Substitutions in a minibinder against a TPM domain-containing protein

The starting design is a 91-residue helical minibinder that rests its second and third helices against a largely hydrophobic stretch of its target, a TPM domain-containing protein from Pseudomonadota.

Target sequence: MQNSPRPHITKPSLKRWWRQILFIPCIHNRWLNQQAQTKLSHAVSQAEQGHRGEVVLVIENTLPLHLARTHNSRDRATQVFAKYGVWDTADNTGVLVYLNVCEHRLEIIADRGINQYILPDMWQSLCDKALAQIKDNKPIVGLTELLNDIGQLLRQYHEHNYPQNQQIDIAGNELSDAVVYLR

Starting design: SKFERLKRKVEELKREVEGEEGDEADMVKDMVDALDEYMDFIEESDESEEERRRMYRELLENLAKMESYVKSPKLKEIFKRLMEILRELSQ

Modelled complex:
């Protein structure tokens, strides 16, 4: 399995469960307005420039209730990676950025084509930097900088393989620039 | 007014639960705080009366899921009063 930053272990609990139930998007993530969504779409598009990697940003308000007692945000991000087809690239160059707003957790899951070049500590450092901005009430700045940094990493490391994989990647540009917003 | 009367009732519940301790009490405190915040948000919003009632019904349905986890007689009484306030707001 692809590994990005070291997983953030959050233990299941009843308290985590009721936090999902009590989360009110119009109060607790008011920052995610139309202007913010436009900025994030541009940041994802920019992050995909200059390399063959595909970047998907998923922002989920809460964990699904049936999962909240038994799953952490890393487990959920793995499901999302599969569900939204981040694996569906010719050279295994998909990168998922997953934010769970209620949990205040940020996960990066990269496919095999990226994992062999980027150390888990690098992903961890990027996630920690972004989470610090989110906790400082600057979520758009934090996410935008994270996406820019991911784009720079992909340009740097993906280019080392580009001449070898050039013919294979014709079909691998099929993933959307989409930012996916989940309830 | 209806809003002011119900807001005062929420303030009473906040005071009553403040002295309670433990995970169950924390859960009920969080419920009361959620309603308090929601009332402020909805009052400040431009939403129609129909949409406001729908928003309150959504919170009502969510809090109802937590009913079986409230066991203490004191906290059950507070929970029932909270639900009554929310039902009135959702009409």
């Amino acid at each position: 399995m692809q590994n990005s930053p070291r997983p953030h272990i959050t233990k299941p609990s009843l308290k985590r469960w009721w936090r999902q139930i009590l989360f009110i998007p119009c109060i607790h993530n008011r920052w995610l307005n139309q202007q913010a969504q436009t900025k994030l779409s541009h940041a994802v598009s920019q992050a995909e420039q200059g390399h063959r990697g595909e970047v998907v940003l998923v922002i989920e308000n809460t964990l699904p209730l049936h999962l909240a007692r038994t799953h952490n945000s890393r487990d959920r991000a793995t499901q999302v990676f599969a569900k939204y087809g981040v694996w569906d690239t010719a050279d295994n160059t998909g990168v998922l950025v997953y934010l769970n707003v209620c949990e205040h957790r940020l996960e990066i899951i990269a496919d095999r084509g990226i994992n062999q070049y980027i150390l888990p500590d690098m992903w961890q450092s990027l996630c920690d930097k972004a989470l610090a901005q989110i906790k400082d009430n600057k979520p758009i700045v934090g996410l935008t900088e994270l996406l820019n940094d991911i784009g720079q990493l992909l340009r740097q490391y993906h280019e080392h393989n580009y001449p070898q994989n050039q013919q294979i990647d014709i079909a691998g540009n099929e993933l959307s620039d989409a930012v996916v917003y989940l309830r | 007014s209806k809003f002011e009367r119900l807001k005062r009732k929420v303030e009473e519940l906040k005071r009553e639960v403040e002295g309670e301790e433990g995970d169950e009490a924390d859960m009920v405190k969080d419920m009361v705080d959620a309603l308090d915040e929601y009332m402020d948000f909805i009052e400040e919003s431009d939403e129609s009366e129909e949409e406001r009632r729908r928003m309150y019904r959504e919170l009502l349905e969510n809090l109802a899921k937590m009913e079986s986890y409230v066991k203490s007689p004191k906290l059950k009484e507070i929970f029932k009063r909270l639900m009554e306030i929310l039902r009135e707001l959702s009409q």

On binder helix 2, D26, M27 and D30 gather around target W18, while Y38 lies against target I24 and I27, and F41 against target C26, I27 and R30. On helix 3, N62 hydrogen-bonds to the backbone of target I21, M66 sits among target W17, W18, I21 and L22, and Y69 meets target L14 and W17. All structures and outcomes here are computed predictions, with no binding measured.

(1) The E37→Q/K65→R variant looks like a step backward in predicted binding. Binder E37 only grazes target I27 and H28, as K65 does target W17, I21 and L65. The variant has no reliable placement on the target, which such marginal contacts do not explain.

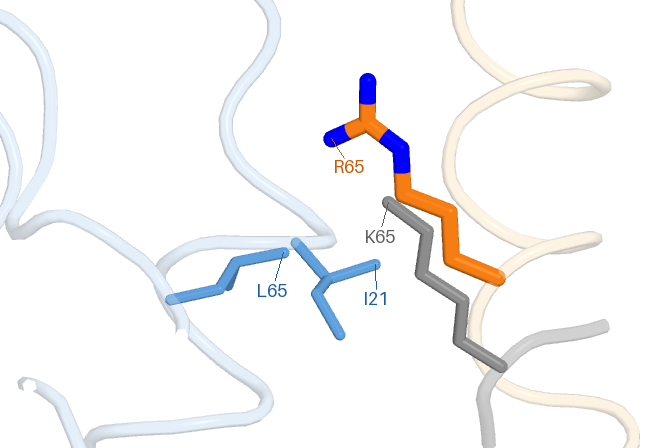
Binder K65→R beside target I21 and L65, with the old side chain gray, the new one orange and target residues blue. Only one of the repeated predictions is pictured each time, with dashes for its possible hydrogen bonds; the discussion ignores those that don't recur across predictions.

(2) Carrying E58→Y/M66→K, the modelled complex appears less stable than that of the starting design. Binder E58 has no steady partner, but M66 lies in the target's W17, W18, I21 and L22 cluster. No dependable binding mode emerges, plausibly because a charged lysine is costly to bury among nonpolar side chains.

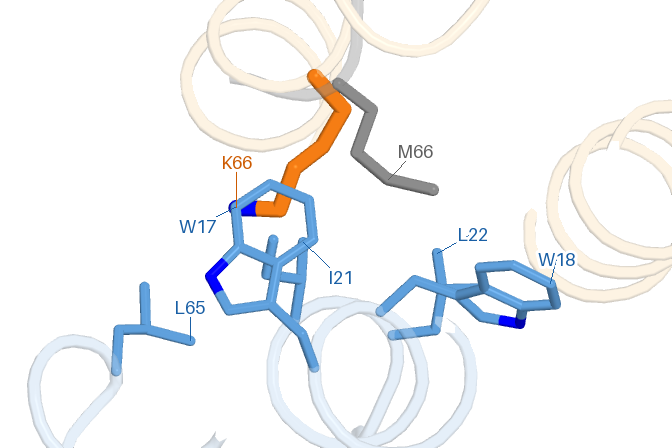
Binder M66→K, overlaid on the earlier pose, among target W17, W18, I21 and L22.

(3) Following S45→T/M66→Y, the target is predicted to be bound less well than by the starting design. Binder S45 is a loop residue without lasting target contact, so position 66 is the likelier cause. A rigid ring may not fit where flexible methionine does, although the variant's placement is too uncertain to show this.

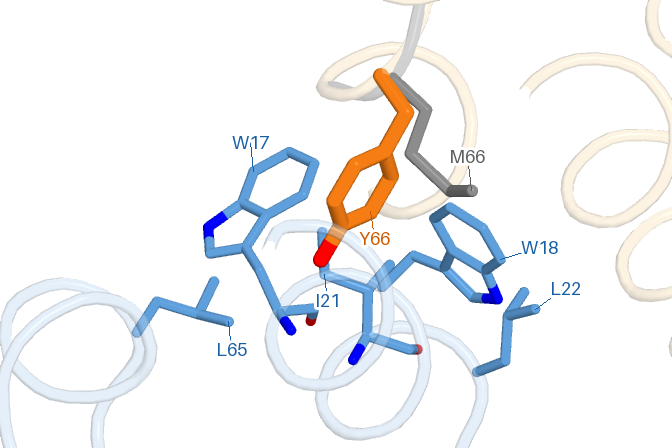
Binder M66→Y, overlaid on the earlier pose, among target W17, W18, I21 and L22.

(4) With E47→D/E58→Y, the complex shows improved predicted binding, and this variant becomes the current lead. Neither glutamate engages the target steadily, whereas the shorter D47 forms a salt bridge with target R30 and the Y58 ring covers target I24 and P25. Binder Y38 also gains hydrogen bonds to target H28 and the L22 backbone, while binder F41, M66 and Y69 release target C26, L22 and L14, respectively. Either substitution could supply the gain, and the presence of Y58 here points further to K66 as the liability in variant 2.

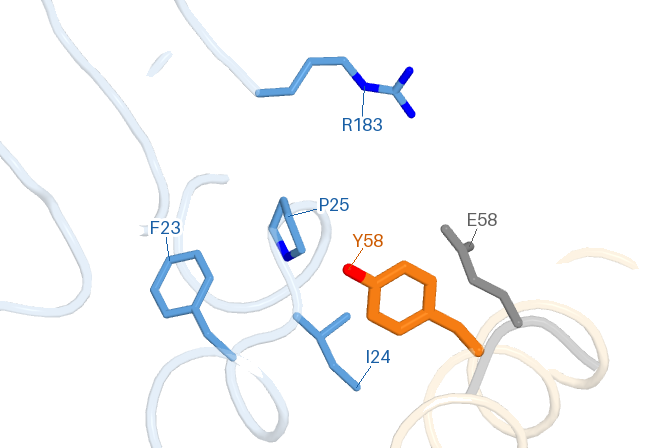
Binder E58→Y with target F23, I24, P25 and R183.

(5) If Y58→W is introduced, the current lead is expected to remain the better binder. Tryptophan covers target I24 and P25 as tyrosine does, and the packing lost in variant 4 returns. However, binder Y38 loses its hydrogen bonds to target H28 and the L22 backbone, suggesting that the larger ring shifts how the binder sits.

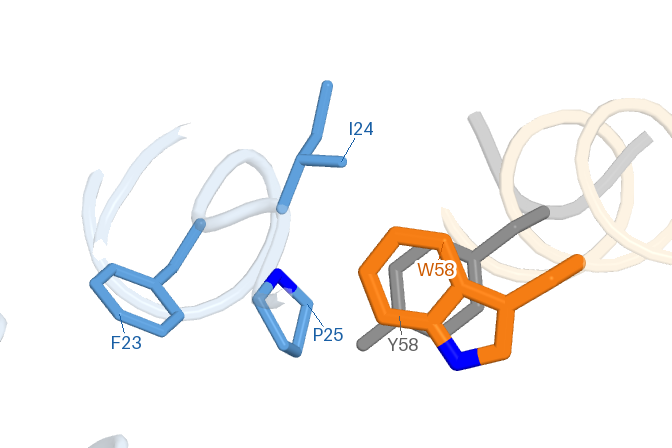
Binder Y58→W against target F23, I24 and P25.

(6) The pair D47→L/L59→M pushes predicted binding downward. Leucine cannot keep the salt bridge to target R30, and methionine gives up the contact that binder L59 makes with target I24. Binder Y38 again loses its hydrogen bonds, so several losses may contribute.

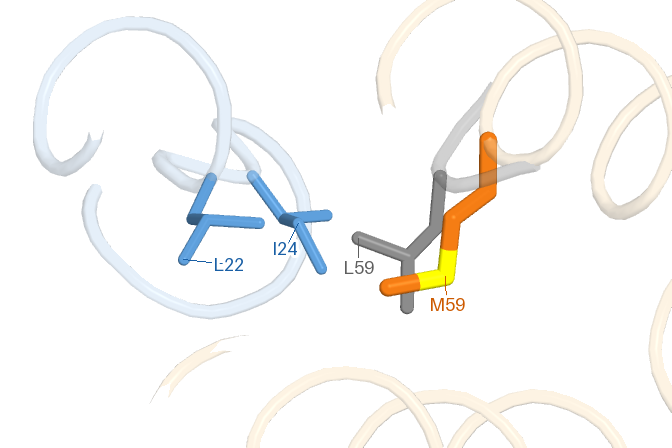
Binder L59→M near target L22 and I24.

(7) The D30→E/L63→H variant looks like a large step backward in the model. Binder D30 hydrogen-bonds to target W18, and L63 lies at the fringe of target I21 and L22. The variant finds no settled position, perhaps because the longer acid misplaces that bond or because histidine is too polar for its surroundings.

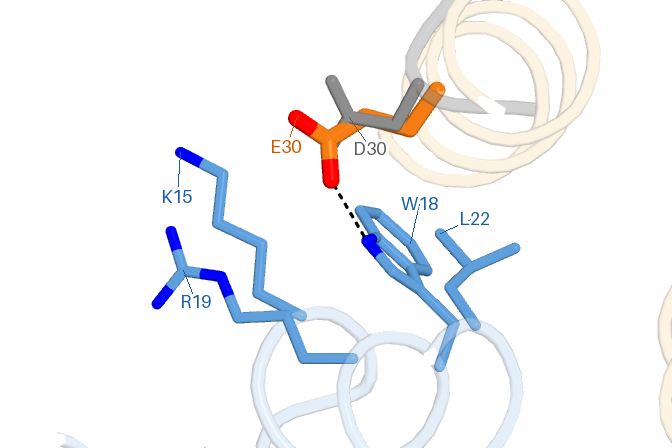
Binder D30→E with target K15, W18, R19 and L22.

(8) With A34→V/M55→L in place, the computed complex appears far less stable than that of the current lead. Binder A34 touches target L22, and M55 lies against target C26 and I27. Both replacements are hydrophobic but branched, so shape may be the problem, though their contacts cannot be assigned reliably.

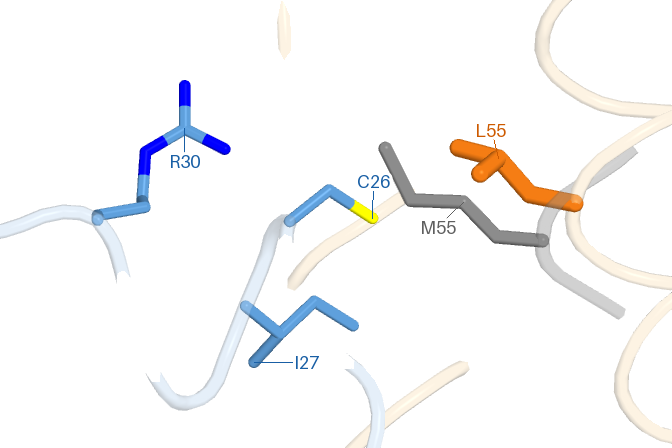
Binder M55→L beside target C26, I27 and R30.

(9) After M27→W/D30→I, the target is expected to be bound much more weakly than by the current lead. Both original residues hold target W18, methionine by packing and aspartate by a hydrogen bond. Isoleucine cannot make that bond and tryptophan may crowd the site, either of which could account for the uncertain docking.

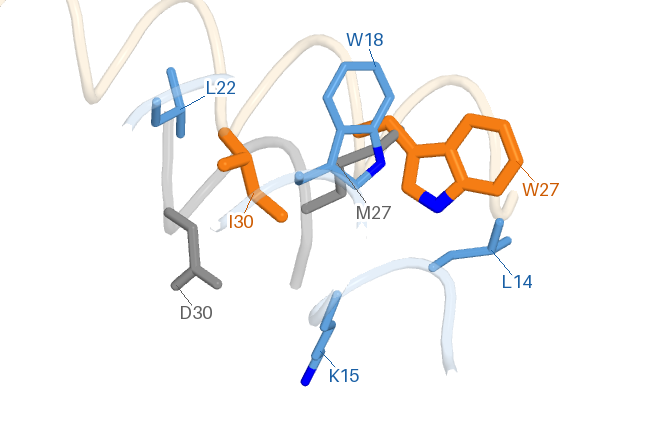
Binder M27→W/D30→I with target L14, K15, W18 and L22.

(10) Following M31→L/D47→Q, the complex shows severely impaired predicted binding. Binder M31 only brushes target L22, while D47 pairs with target R30. No clear binding mode remains. Loss of the negative charge is a plausible cause, as in variant 6, but neither variant changes position 47 alone.

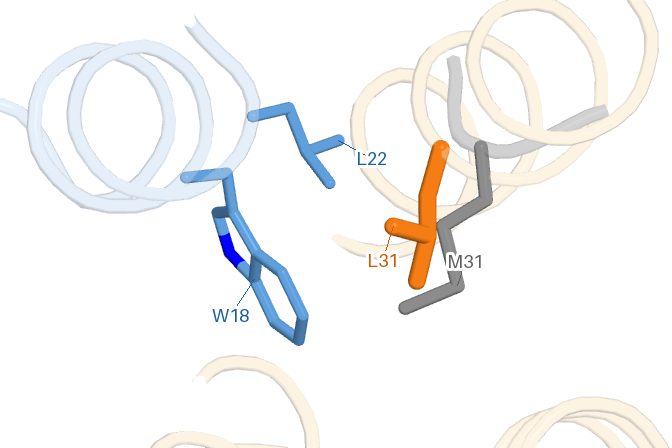
Binder M31→L near target W18 and L22.

(11) If D26→L is made, the current lead is predicted to be the better binder by far. Binder D26 rests against target W18, and this substitution alone leaves the complex poorly defined. That contact does not explain the size of the effect, although the acid may suit a site close to positively charged target K15.

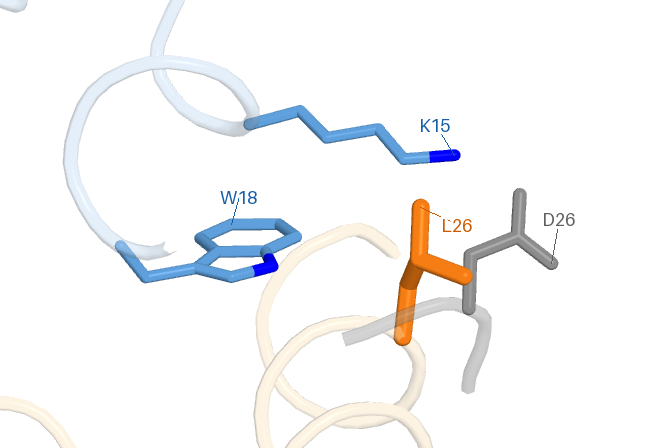
Binder D26→L beside target K15 and W18.

(12) Together, D23→P/D26→Y drive computed binding sharply downward. Binder D23 skims target W18 and D26 lies against it, whereas the variant cannot be placed with confidence. Proline may disturb helix 2, but variant 11 suggests that losing D26 could be enough.

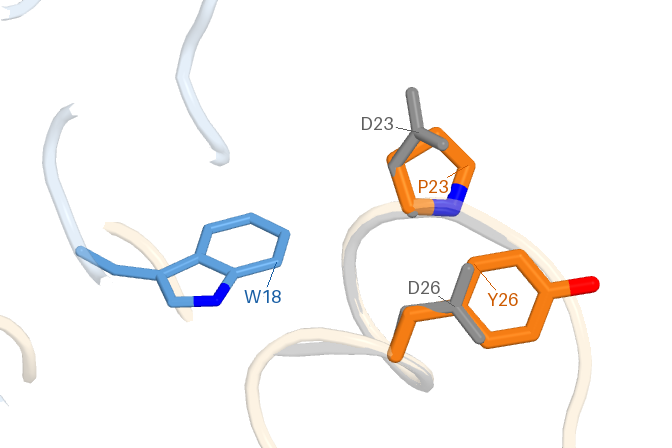
Binder D23→P/D26→Y, overlaid on the earlier pose, near target W18.

(13) The Y38→R/L59→H variant looks like a major setback for predicted binding. Binder Y38 contacts target I24, I27 and H28 and hydrogen-bonds to H28 and the L22 backbone, while binder L59 also meets target I24. The variant lacks a reliable pose, probably because charged or polar groups suit this isoleucine-rich surface poorly.

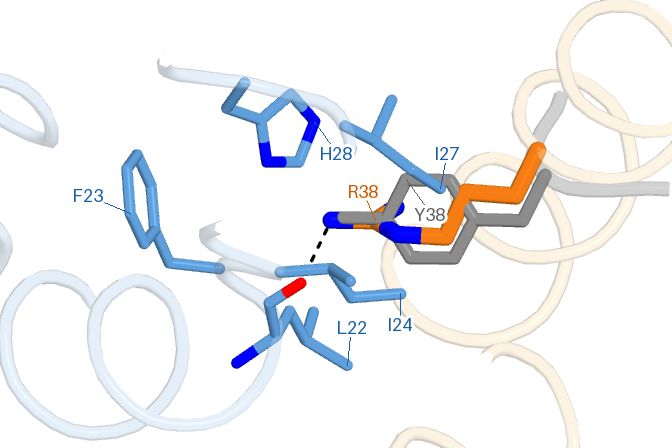
Binder Y38→R among target L22, F23, I24, I27 and H28.

(14) Carrying F41→M, the modelled complex appears more stable than that of the current lead, which this variant replaces. Methionine keeps the contact with target I27 but not the one with R30. Binder Y38 gains a hydrogen bond to the backbone of target I24, and binder L59 reaches target L22, so the flexible side chain may let its neighbours settle closer.

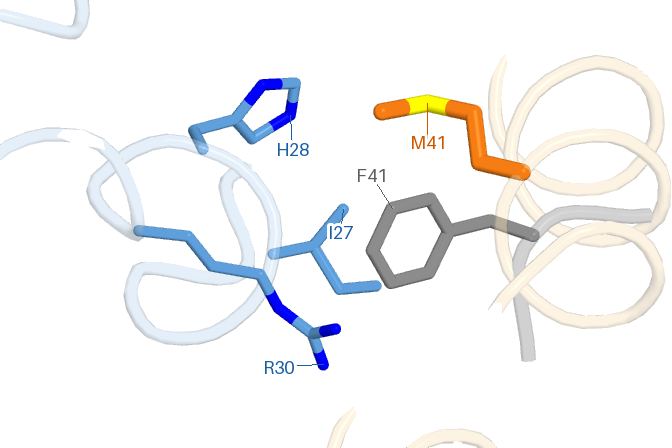
Binder F41→M with target I27, H28 and R30.

(15) Following M41→F/L59→I, the target is predicted to be bound better still, and both substitutions are carried forward. Restored F41 meets target I27 and R30, while I59 keeps target I24 and leaves L22, which binder M66 regains. Binder Y38 loses its hydrogen bonds to target I24 and H28, and N62 its packing against target I21, so the contacts do not readily explain the gain. This design differs from variant 4 only by L59→I, which therefore earns the credit over that design, perhaps through the shape of its β-branched side chain.

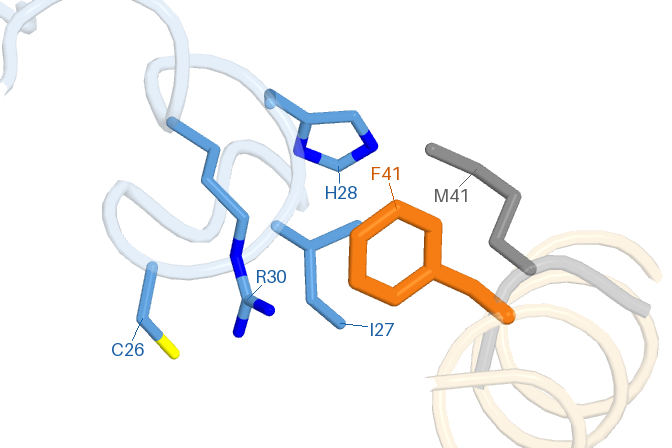
Binder M41→F with target C26, I27, H28 and R30.

(16) With A34→L/N62→W, the complex shows greatly impaired binding in the model. Binder A34 sits against target L22, and N62 hydrogen-bonds to the backbone of target I21. Both replacements are much larger and may hold the helices off the target, consistent with the absence of a well-defined pose.

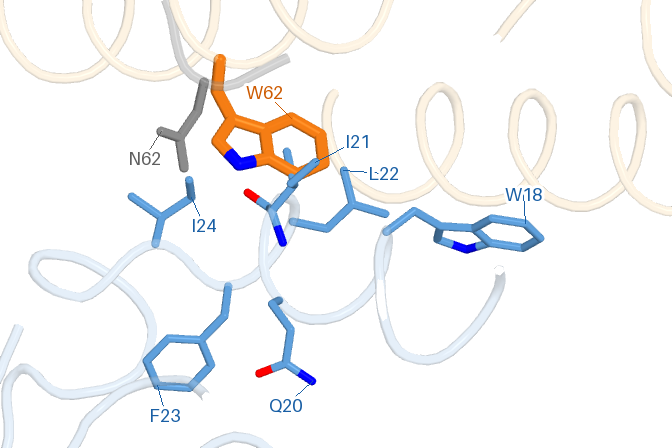
Binder N62→W, overlaid on the earlier pose, near target W18, I21, L22 and I24.

(17) If Y38→F/F41→Y is applied, the current lead is expected to bind far better than the variant. The pair removes the hydroxyl that binder Y38 offers to the backbone of target L22 and adds one to the ring facing target I27 and R30. Placement becomes uncertain. The missing hydrogen bond is a likely cause, but the two effects are not separated.

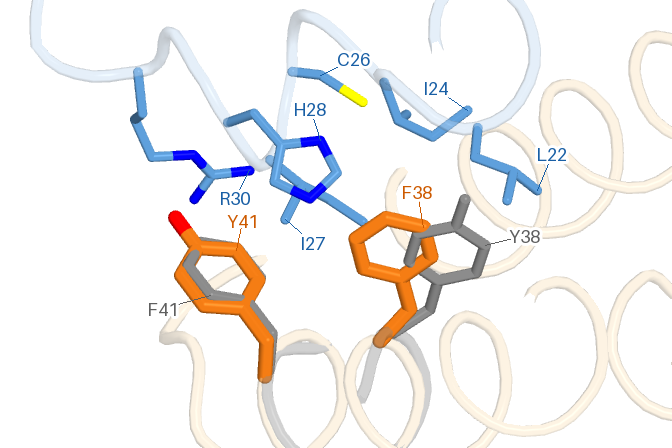
Binder Y38→F/F41→Y with target L22, I24, I27, H28 and R30.

(18) L63→W moves predicted binding downward. Leucine contacts target L22, and tryptophan extends this to I21, while binder Y38 recovers its hydrogen bond to target H28. In exchange, binder A34 leaves target L22, N62 loses its bond to the target I21 backbone, and M66 leaves target W18. The bulky ring appears to displace more useful contacts than it adds.

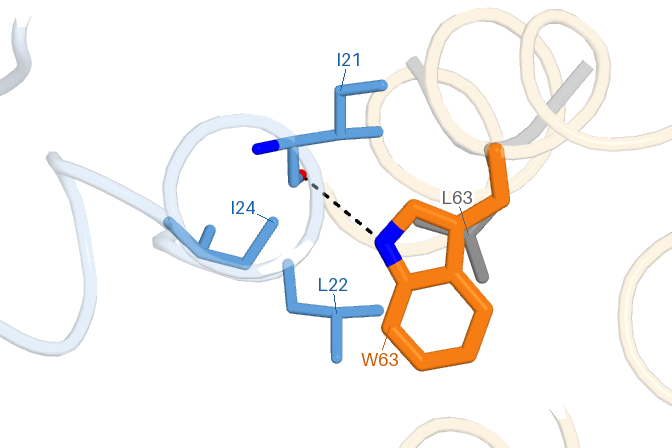
Binder L63→W beside target I21, L22 and I24.

The best design overall is variant 15. It carries E47→D/E58→Y/L59→I, has a confidently modelled interface, and is predicted to bind far better than the starting design.

Final design: SKFERLKRKVEELKREVEGEEGDEADMVKDMVDALDEYMDFIEESDDSEEERRRMYRYILENLAKMESYVKSPKLKEIFKRLMEILRELSQ

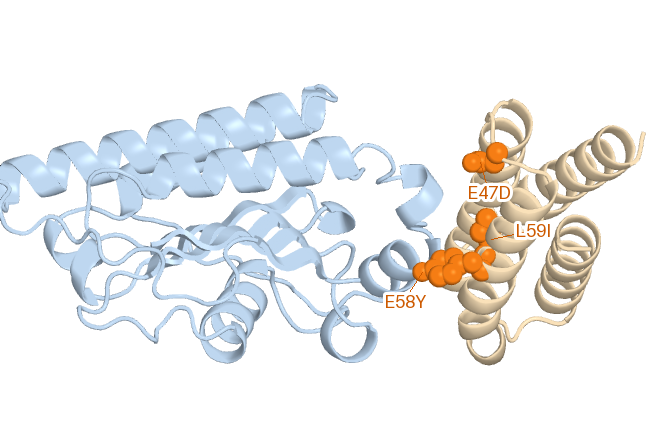
The final complex, with the target pale blue, the binder pale orange and side chains that differ from the start as orange spheres.

The predictions favor a binder that covers the target's hydrophobic stretch from W17 to I27 with closely fitted side chains. Binder M66 and Y69 meet target W17, small A34 and aliphatic L63 flank target L22, and M55 and I42 contact target C26 and I27, respectively. Against target I24, tyrosine is preferred to tryptophan at binder position 58, and isoleucine to leucine at 59. Position 41 accepts phenylalanine or methionine, with methionine ahead alongside L59 and untested alongside I59.

They also favor polar anchors around this patch: binder D26 and D30 at target W18, the Y38 hydroxyl and N62 amide on the backbone of target L22 and I21, and D47 opposite target R30. Much of this evidence comes from paired substitutions, so individual roles remain inferences. On that basis, the changes to avoid are removing these anchors, placing charged or polar groups on the hydrophobic face, and adding bulk at binder positions 34, 62, 63 or 66.